# Reshaping a minibinder against a Ktedonobacterales oxidoreductase

The target is an oxidoreductase from Ktedonobacterales.

Target sequence: MDIQDKVVIITGASGGIGLATARLFAQAGAKVALAARSADALRTIVNELHEQHREAIAVPTDMSNQDAIETMVDSVFQQYGRIDILINNAGQAVSGKVADVDIDQFRQIFELNVLGPVEAMQAIIPKMRQNGGGLIINVGSIVSKMTIPGIGIYSATKVALDKISDTAREELAADNIRINNVPS

Starting binder: DDDDEEELLEEFKAALKILFSRAESGDEDADEKLAKLLFVYVRFIFNDDGDDEDDEESAERIREILQ

Folding the sequences together gives this model.
């Protein structure tokens, strides 16, 4: 099994699971594009990886903005000539009762947690077809399987992402593009 | 063979659910463990020449991560 020289895009890569995952892939010899909003945080991380002689680039990106997502994918493709793995990890939890939700906030969370991953997949899929396939991992949450008062809006975004992932997996199997939602 | 691969995939899914639950409950080590599990999962999926030894290594690695 060989991750060496595979090109991996990780969103939400400036902290938490995204950052830890980016470091592991880089240590294994992958070329890692770290996407997140904070250019300063990403630059610090990429400088550390470069000191370790790893391949990485910082790609500051607002994952709630379709044009930014398209630009991010294009710049990674221009830098490395291929994209093998997309890890859609960017997202935001939100709390609030259904009766009290700010609809503008709900639109923003839906943009980030659902449309962002879809837009990233749409931008990546033509590149993966050129390479003869690829892997997309959509990071969800256990709350998509649960009913918990106070997080219904957040969990609804994760249910939407789960269903979209399941459907895309069937649609893209013929392209050798594998899509996994985790946890599923 | 295909049955063994499906069992290992189910073991990955079960481990992912455990670690996501721990992370969402505030377990400080869960982010690092989730990243390790995602990494092993990606390597498993990219294994074009999968054999029984690679599957057992992956299963052992999953159990180590969960400790």
């Amino acid at each position: 099994m060989d991750i060496q020289d595979k090109v991996v895009i990780i969103t939400g890569a400036s902290g938490g699971i995204g950052l830890a995952t980016a470091r592991l892939f880089a240590q294994a010899g992958a070329k890692v594009a770290l996407a997140a909003r904070s250019a300063d945080a990403l630059r610090t991380i990429v400088n550390e990886l470069h000191e370790q002689h790893r391949e990485a680039i910082a790609v500051p990106t607002d994952m709630s903005n379709q044009d930014a997502i398209e630009t991010m994918v294009d710049s990674v493709f221009q830098q490395y000539g291929r994209i093998d793995i997309l890890i859609n990890n960017a997202g935001q939890a939100v709390s609030g009762k259904v009766a009290d939700v700010d609809i503008d906030q709900f639109r923003q969370i839906f943009e980030l947690n659902v449309l962002g991953p879809v837009e990233a997949m749409q931008a990546i899929i033509p590149k993966m077809r050129q390479n003869g396939g690829g892997l997309i991992i959509n990071v969800g949450s256990i709350v998509s399987k649960m009913t918990i008062p106070g997080i219904g809006i957040y969990s609804a975004t994760k249910v939407a992402l789960d269903k979209i992932s399941d459907t895309a997996r069937e649609e893209l199997a013929a392209d050798n593009i594998r899509i996994n939602n985790v946890p599923s | 063979d295909d049955d063994d691969e499906e069992e290992l995939l189910e073991e990955f899914k079960a481990a992912l659910k455990i670690l996501f639950s721990r992370a969402e409950s505030g377990d400080e080590d869960a982010d690092e463990k989730l990243a390790k599990l995602l990494f092993v999962y990606v390597r498993f999926i990219f294994n074009d020449d999968g054999d029984d030894e690679d599957d057992e290594e992956s299963a052992e690695r999953i159990r180590e991560i969960l400790q």

The structures and binding outcomes described here were all computed, and none was measured.

## The second helix and beyond

The first trial placed Tyr41Met in the starting binder, our initial baseline, and left predicted binding about where it was. Tyr41, on the binder's second helix, had hydrogen-bonded to the target's Asn180 and rested against both it and Val182. Methionine kept only the Val182 contact, while binder Phe20 picked up target Ile17. The hydrogen bond appeared dispensable, but the baseline kept its tyrosine.

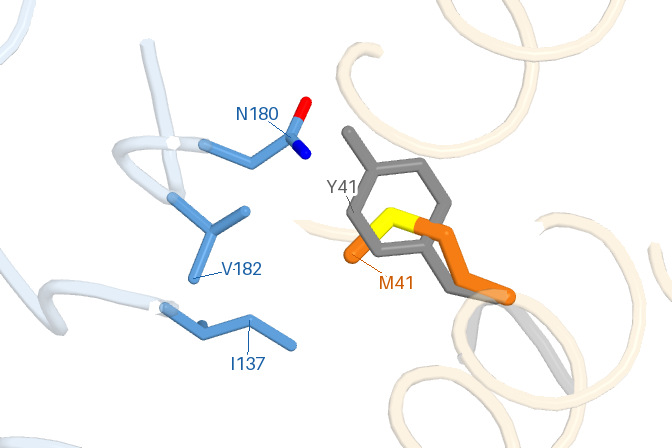
Tyr41Met beside target Ile137, Asn180 and Val182, with the old side chain in gray, the new one in orange and target residues in blue. In every panel, a dashed line is a polar contact in that particular model; the text follows the consensus of the predictions, so the two can differ.

Here's what Asp52Ser did to the binder: it kept predicted affinity essentially unchanged. Neither side chain at this third-helix position had a lasting contact with the target. Elsewhere, binder Glu24 gained packing against target Ser141 and a hydrogen bond to the backbone of Ile142, with no net benefit. Asp52 stayed.

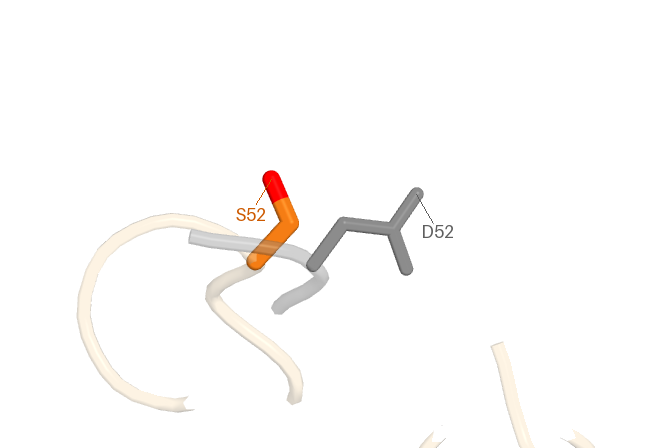
Asp52Ser, with no target residue close enough to draw.

Following Phe39Tyr, the binder was expected to hold the target about as tightly as the baseline. Phe39, on the second helix, lay against a nonpolar patch formed by the target's helical residues Leu24, Phe25 and Ala28. Tyrosine kept those contacts and reached Ile3, while binder Phe46 lost touch with target Lys6. The added hydroxyl was tolerated in this setting but was not adopted.

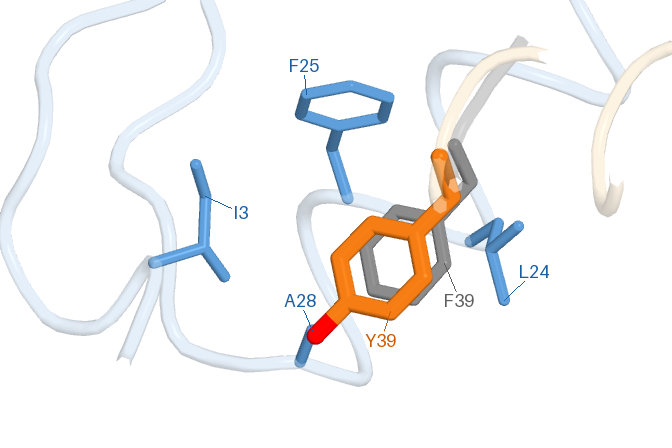
Phe39Tyr beside target Ile3, Leu24, Phe25 and Ala28.

Phe39Trp, when placed in the baseline, shifted predicted binding unfavorably. With tryptophan, the complex had no reliable modelled arrangement. Its double ring may have been too bulky for the space that phenylalanine filled against target Leu24, Phe25 and Ala28, and the mutation was dropped.

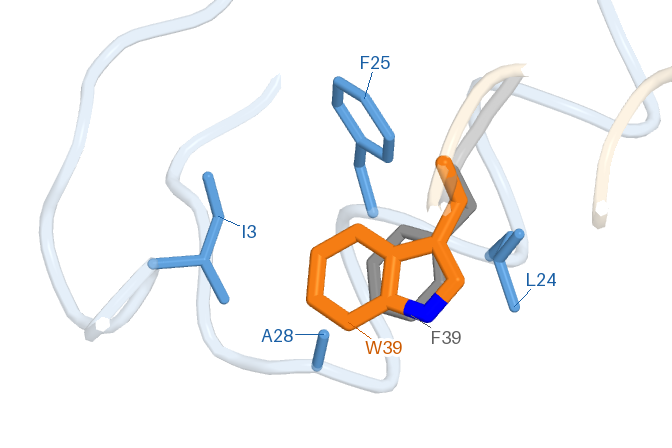
Phe39Trp with target Ile3, Leu24, Phe25 and Ala28.

Ile45Leu raised predicted affinity by a large margin. Near the end of the second helix, Ile45 had packed against the target's strand residues Leu135 and Arg178 and made a backbone hydrogen bond to Arg178. Leucine kept the Leu135 contact and the hydrogen bond, though not the Arg178 packing. Farther away, binder Ser21 and Glu24 settled against target Ile142 and Ser141, respectively, and binder Asp31 left target Ile17.

The local contacts did not explain so large a gain. Leucine branches farther from the backbone than isoleucine and generally suits helices better, so it may have helped the binder seat itself. This design became the baseline.

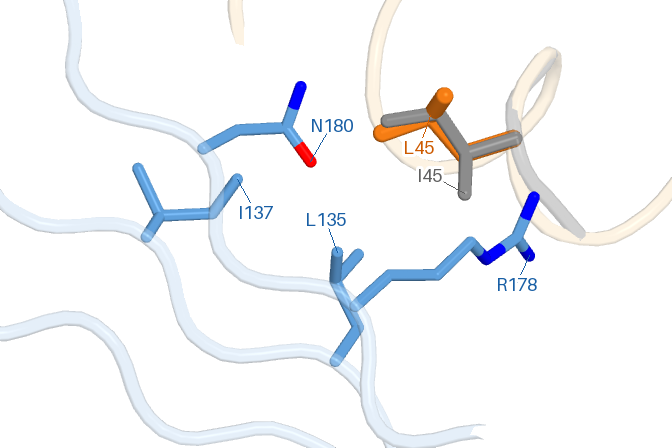
Ile45Leu beside target Leu135, Ile137, Arg178 and Asn180.

## The packing faces of the helices

Following Leu38Val and Phe46Asn together, the binder was predicted to bind far less tightly. On the second helix, Leu38 had touched target Ile87, and Phe46 had covered target Met1, Ile3, Ile85 and Leu135. The variant could not be placed on the target with confidence. Valine shortened one hydrophobic side chain and asparagine put a polar amide in place of another, so either could have been responsible. Neither was kept.

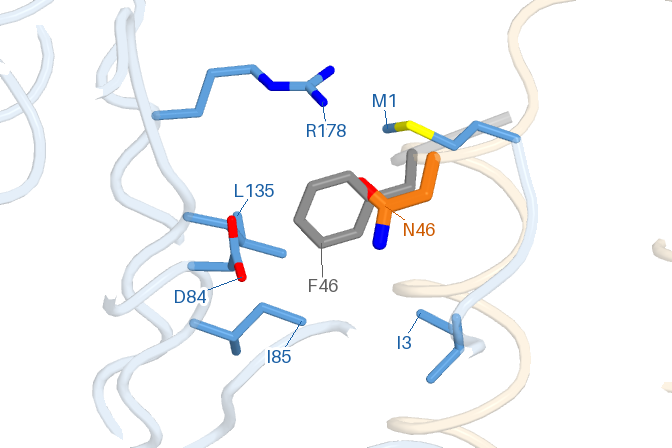
Phe46Asn, with the variant overlaid on the baseline's pose, near target Met1, Ile3, Asp84, Ile85, Leu135 and Arg178.

Ala35Met shifted predicted binding sharply for the worse. Ala35, also on the second helix, sat against Ala20 and Thr21 of the target's helix, and with methionine no convincing complex emerged. A methyl group lets two helices approach closely, and the longer side chain probably had nowhere to go. Alanine remained.

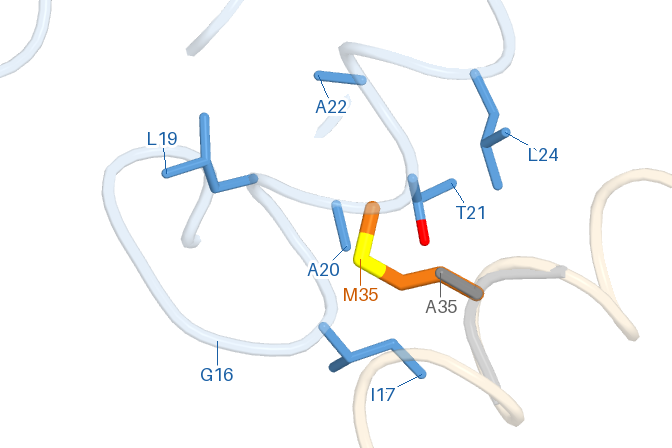
Ala35Met, overlaid on the baseline's pose, near target Gly16, Ile17, Leu19, Ala20, Thr21, Ala22 and Leu24.

Here's what Phe39Tyr did on its return, now alongside Leu45: it lowered predicted affinity. Tyrosine held on to target Phe25 and Ala28 but lost Leu24, and this time it did not reach Ile3. The same mutation had been neutral in the starting binder, which suggests that room for the hydroxyl depended on exactly how the helix sat. It was again set aside.

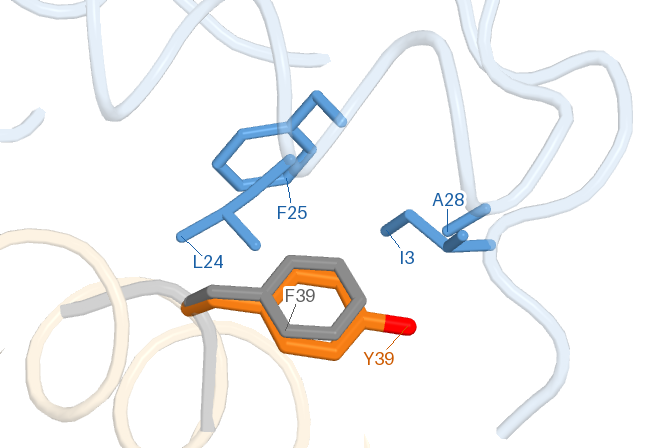
Phe39Tyr in the Leu45 background, with target Ile3, Leu24, Phe25 and Ala28.

With Phe20Tyr and Leu38Phe, the binder was expected to bind much less tightly. Phe20, on the first helix, had nestled against target Val139, Val182 and Pro183, while Leu38 met target Ile87. The double mutant's position on the target was uncertain. One mutation added a hydroxyl among nonpolar neighbors and the other added bulk, but this trial could not separate their effects. Both were discarded.

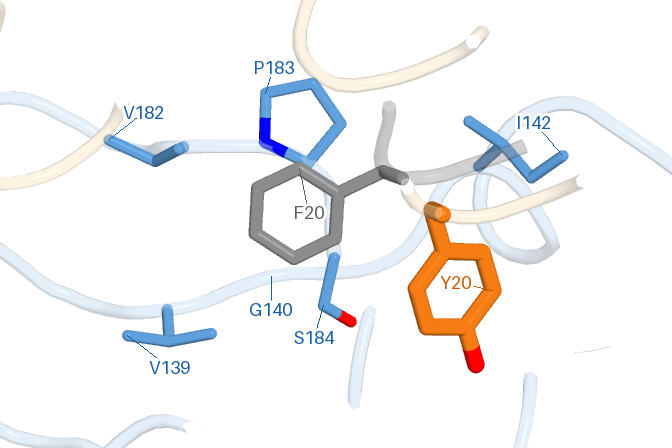
Phe20Tyr near target Val139, Gly140, Ile142, Val182, Pro183 and Ser184.

Phe39His, when placed in the baseline, moved predicted binding strongly in the unfavorable direction. Histidine still touched target Phe25 and Ala28 but gave up Leu24. Tyrosine had just shown the same pattern at less cost, so contacts alone did not account for the size of the drop. The smaller, more polar imidazole ring was probably a poorer match for this greasy patch. Phe39 stayed.

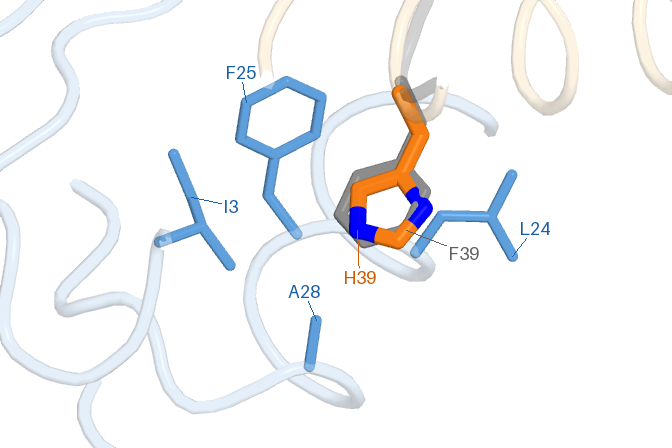
Phe39His beside target Ile3, Leu24, Phe25 and Ala28.

Here's what Leu38Phe did on its own: it cut predicted affinity steeply. Where leucine had touched only target Ile87, phenylalanine also met Thr21, Ile137, Val139 and Val182. Meanwhile, binder Ser21 lost target Ile142 and binder Phe46 lost target Met1. The ring may have acted as a wedge, touching more of the target while disturbing the fit around it, and it was rejected. It could also have been enough to explain the earlier double mutant, leaving the effect of Phe20Tyr unknown.

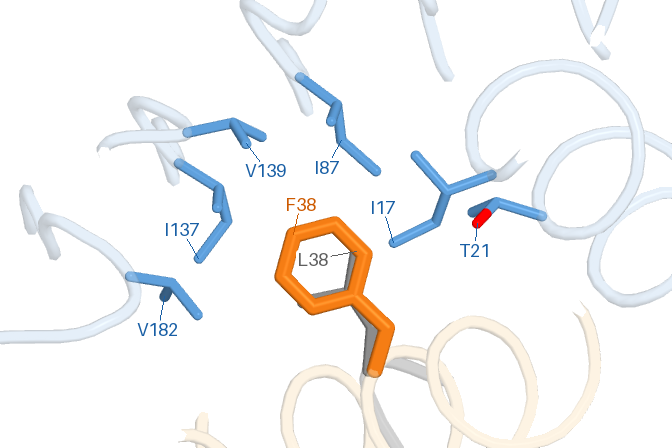
Leu38Phe among target Ile17, Thr21, Ile87, Ile137, Val139 and Val182.

## The first two helices and their connecting loop

Following Glu28Pro and Leu34Ile, the binder was predicted to bind more tightly. Position 28, in the loop between the first two helices, made no persistent target contact before or after, and Ile34 leaned on target Ile17 as leucine had. Around them, binder Phe20 and Asp31 gained contact with that same Ile17, and binder Leu38 reached target Val182. Binder Ser21 and Glu24 lost their packing against target Ile142 and Ser141.

Proline may have stiffened the loop, or isoleucine may have improved the fit around target Ile17. Neither was tested alone, and both entered the new baseline.

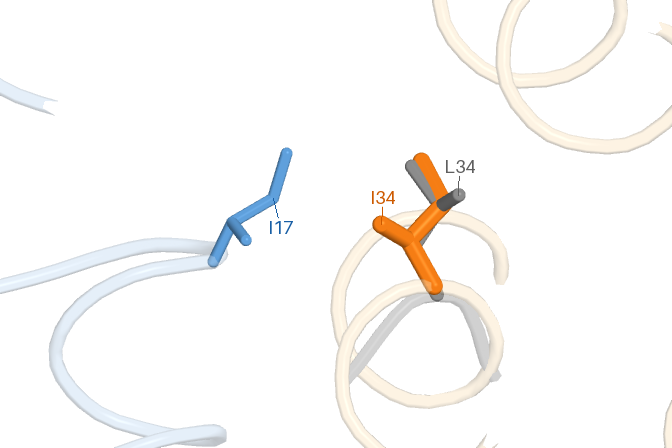
Leu34Ile beside target Ile17.

Leu16Phe shifted predicted binding favorably. In the baseline, this first-helix leucine touched only target Val182, whereas phenylalanine spanned Val182 and Pro183. Aromatic rings often pack well against proline, which may explain the gain despite binder Leu38 losing target Val182 and a lost packing contact between binder Leu45 and target Arg178. Phe16 was carried forward.

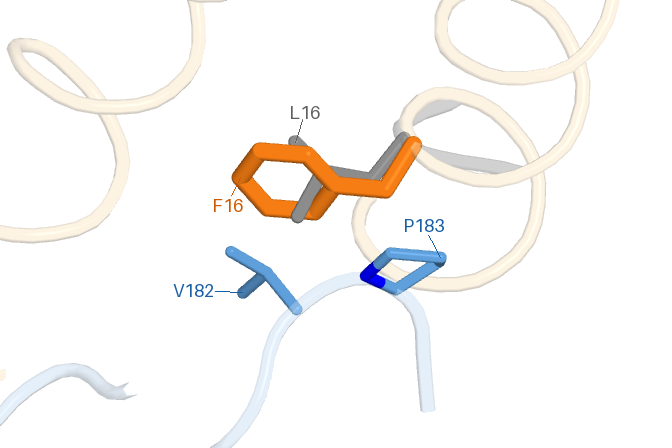
Leu16Phe beside target Val182 and Pro183.

Together, Lys36Ile and Tyr41Phe kept predicted affinity about the same. Ile36 touched target Leu24 just as lysine had. Phe41 retained target Val182 and traded Ile137 for Asn180. Binder Lys17, Leu38 and Leu45 also gained contacts with target Ile142, Ile137 and Arg178, respectively. As with methionine earlier, position 41 seemed able to do without its hydroxyl, but making both sites more hydrophobic offered no clear advantage. The baseline stood.

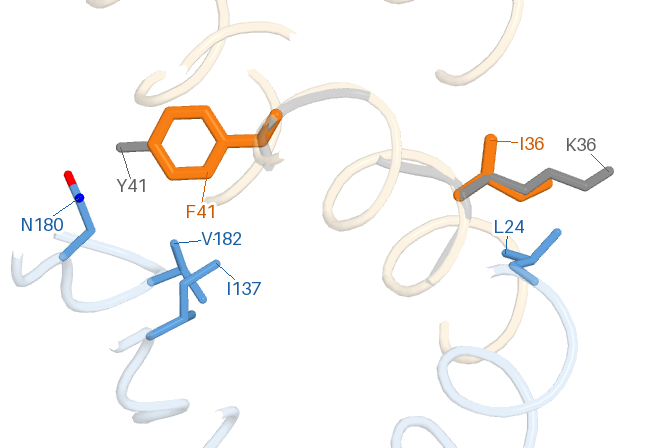
Tyr41Phe and Lys36Ile with target Leu24, Ile137, Asn180 and Val182.

After Ser25Gln, the binder was expected to bind about as tightly as the baseline. Serine at this first-helix position had no stable target partner, and the longer glutamine found none either. Ser25 was retained.

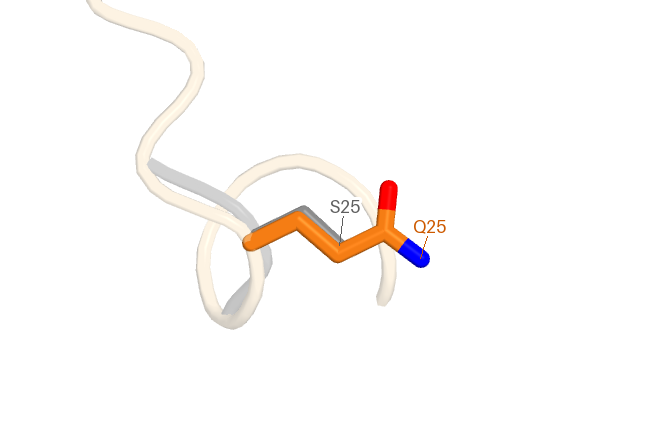
Ser25Gln, with no target residue within drawing range.

Phe12Ile left predicted binding roughly where it was. This first-helix position did not consistently touch the target with either side chain. Target Ile137 exchanged its contact with binder Tyr41 for one with Leu38, apparently an even trade. The mutation was not taken up.

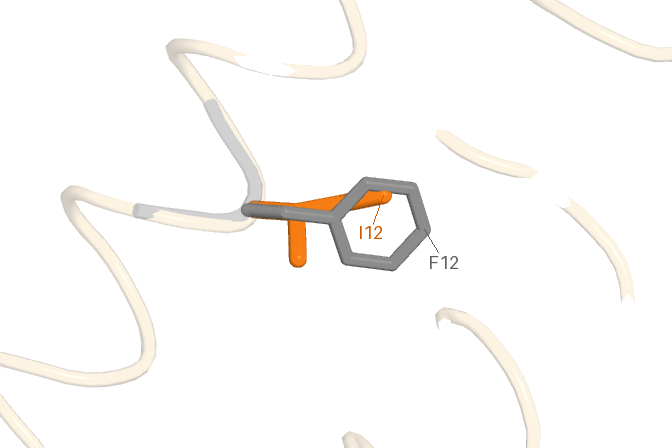
Phe12Ile, with no target residue near enough to show.

Here's what Phe39Met and Asn47Asp did as a pair: they left predicted affinity largely unchanged. Met39 kept the contacts Phe39 now had with target Ile3, Phe25 and Ala28, and added Leu24. Asn47 had only grazed target Asp2, and aspartate similarly brushed Met1 and Asp2. Binder Val42 gained target Ile3, and target Ile137 again passed from binder Tyr41 to Leu38. A flexible, nonpolar chain seemed able to stand in for the ring, although the pairing could have masked opposing effects. Neither mutation was kept.

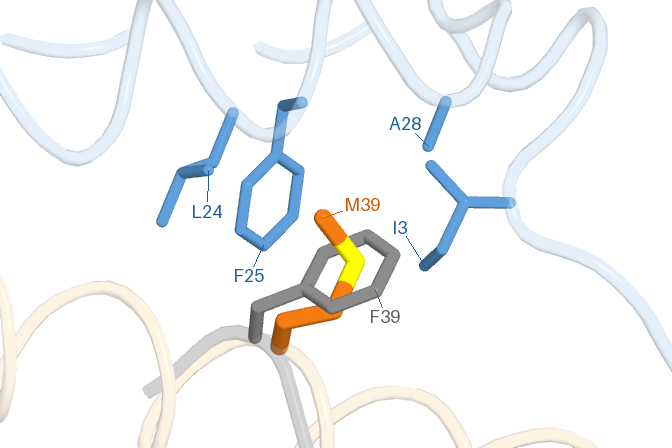
Phe39Met beside target Ile3, Leu24, Phe25 and Ala28.

## The interface as a whole

The best design carried Leu16Phe, Glu28Pro, Leu34Ile and Ile45Leu. Its interface was modelled with confidence, and its predicted binding was far better than the starting binder's.

Final binder: DDDDEEELLEEFKAAFKILFSRAESGDPDADEKIAKLLFVYVRFLFNDDGDDEDDEESAERIREILQ

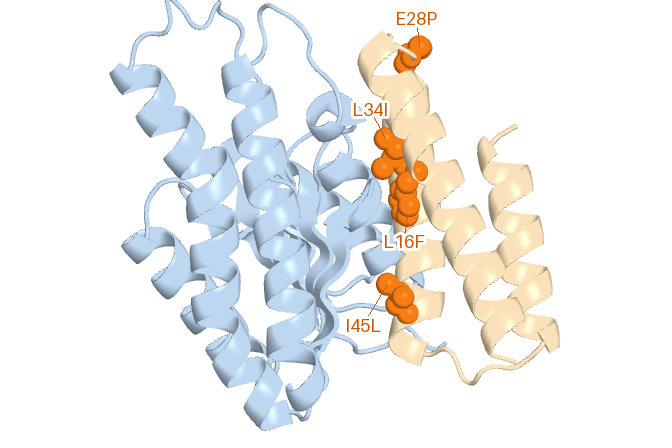
The final complex, with the target in pale blue, the binder in pale orange and side chains that differ from the start as orange spheres.

The predictions favor a mostly hydrophobic binder face with carefully sized side chains. On the first helix, Phe16 and Phe20 cover the target's Val182 and Pro183, with Phe20 extending to Ile17 and Val139. On the second, binder Asp31 and Ile34 meet target Ile17, and binder Val42, Leu45 and Phe46 gather around target Leu135. Leucine is clearly preferred to isoleucine at binder position 45, where a backbone hydrogen bond to target Arg178 persists. Pro28 and Ile34 are supported only as a pair.

Binder position 35 appears to need a small side chain against target Ala20 and Thr21, and position 38 is best left as leucine. Position 39 favors a medium-sized nonpolar residue against target Phe25 and Ala28: phenylalanine, or possibly methionine. Position 41 accepts several hydrophobic options beside target Val182, while the swaps at binder positions 12, 25 and 52 made little difference.

The predictions argue against extra bulk at binder positions 35 and 38, against tryptophan or histidine at 39 (or tyrosine once Leu45 is present), and against shortening Leu38 while making position 46 polar.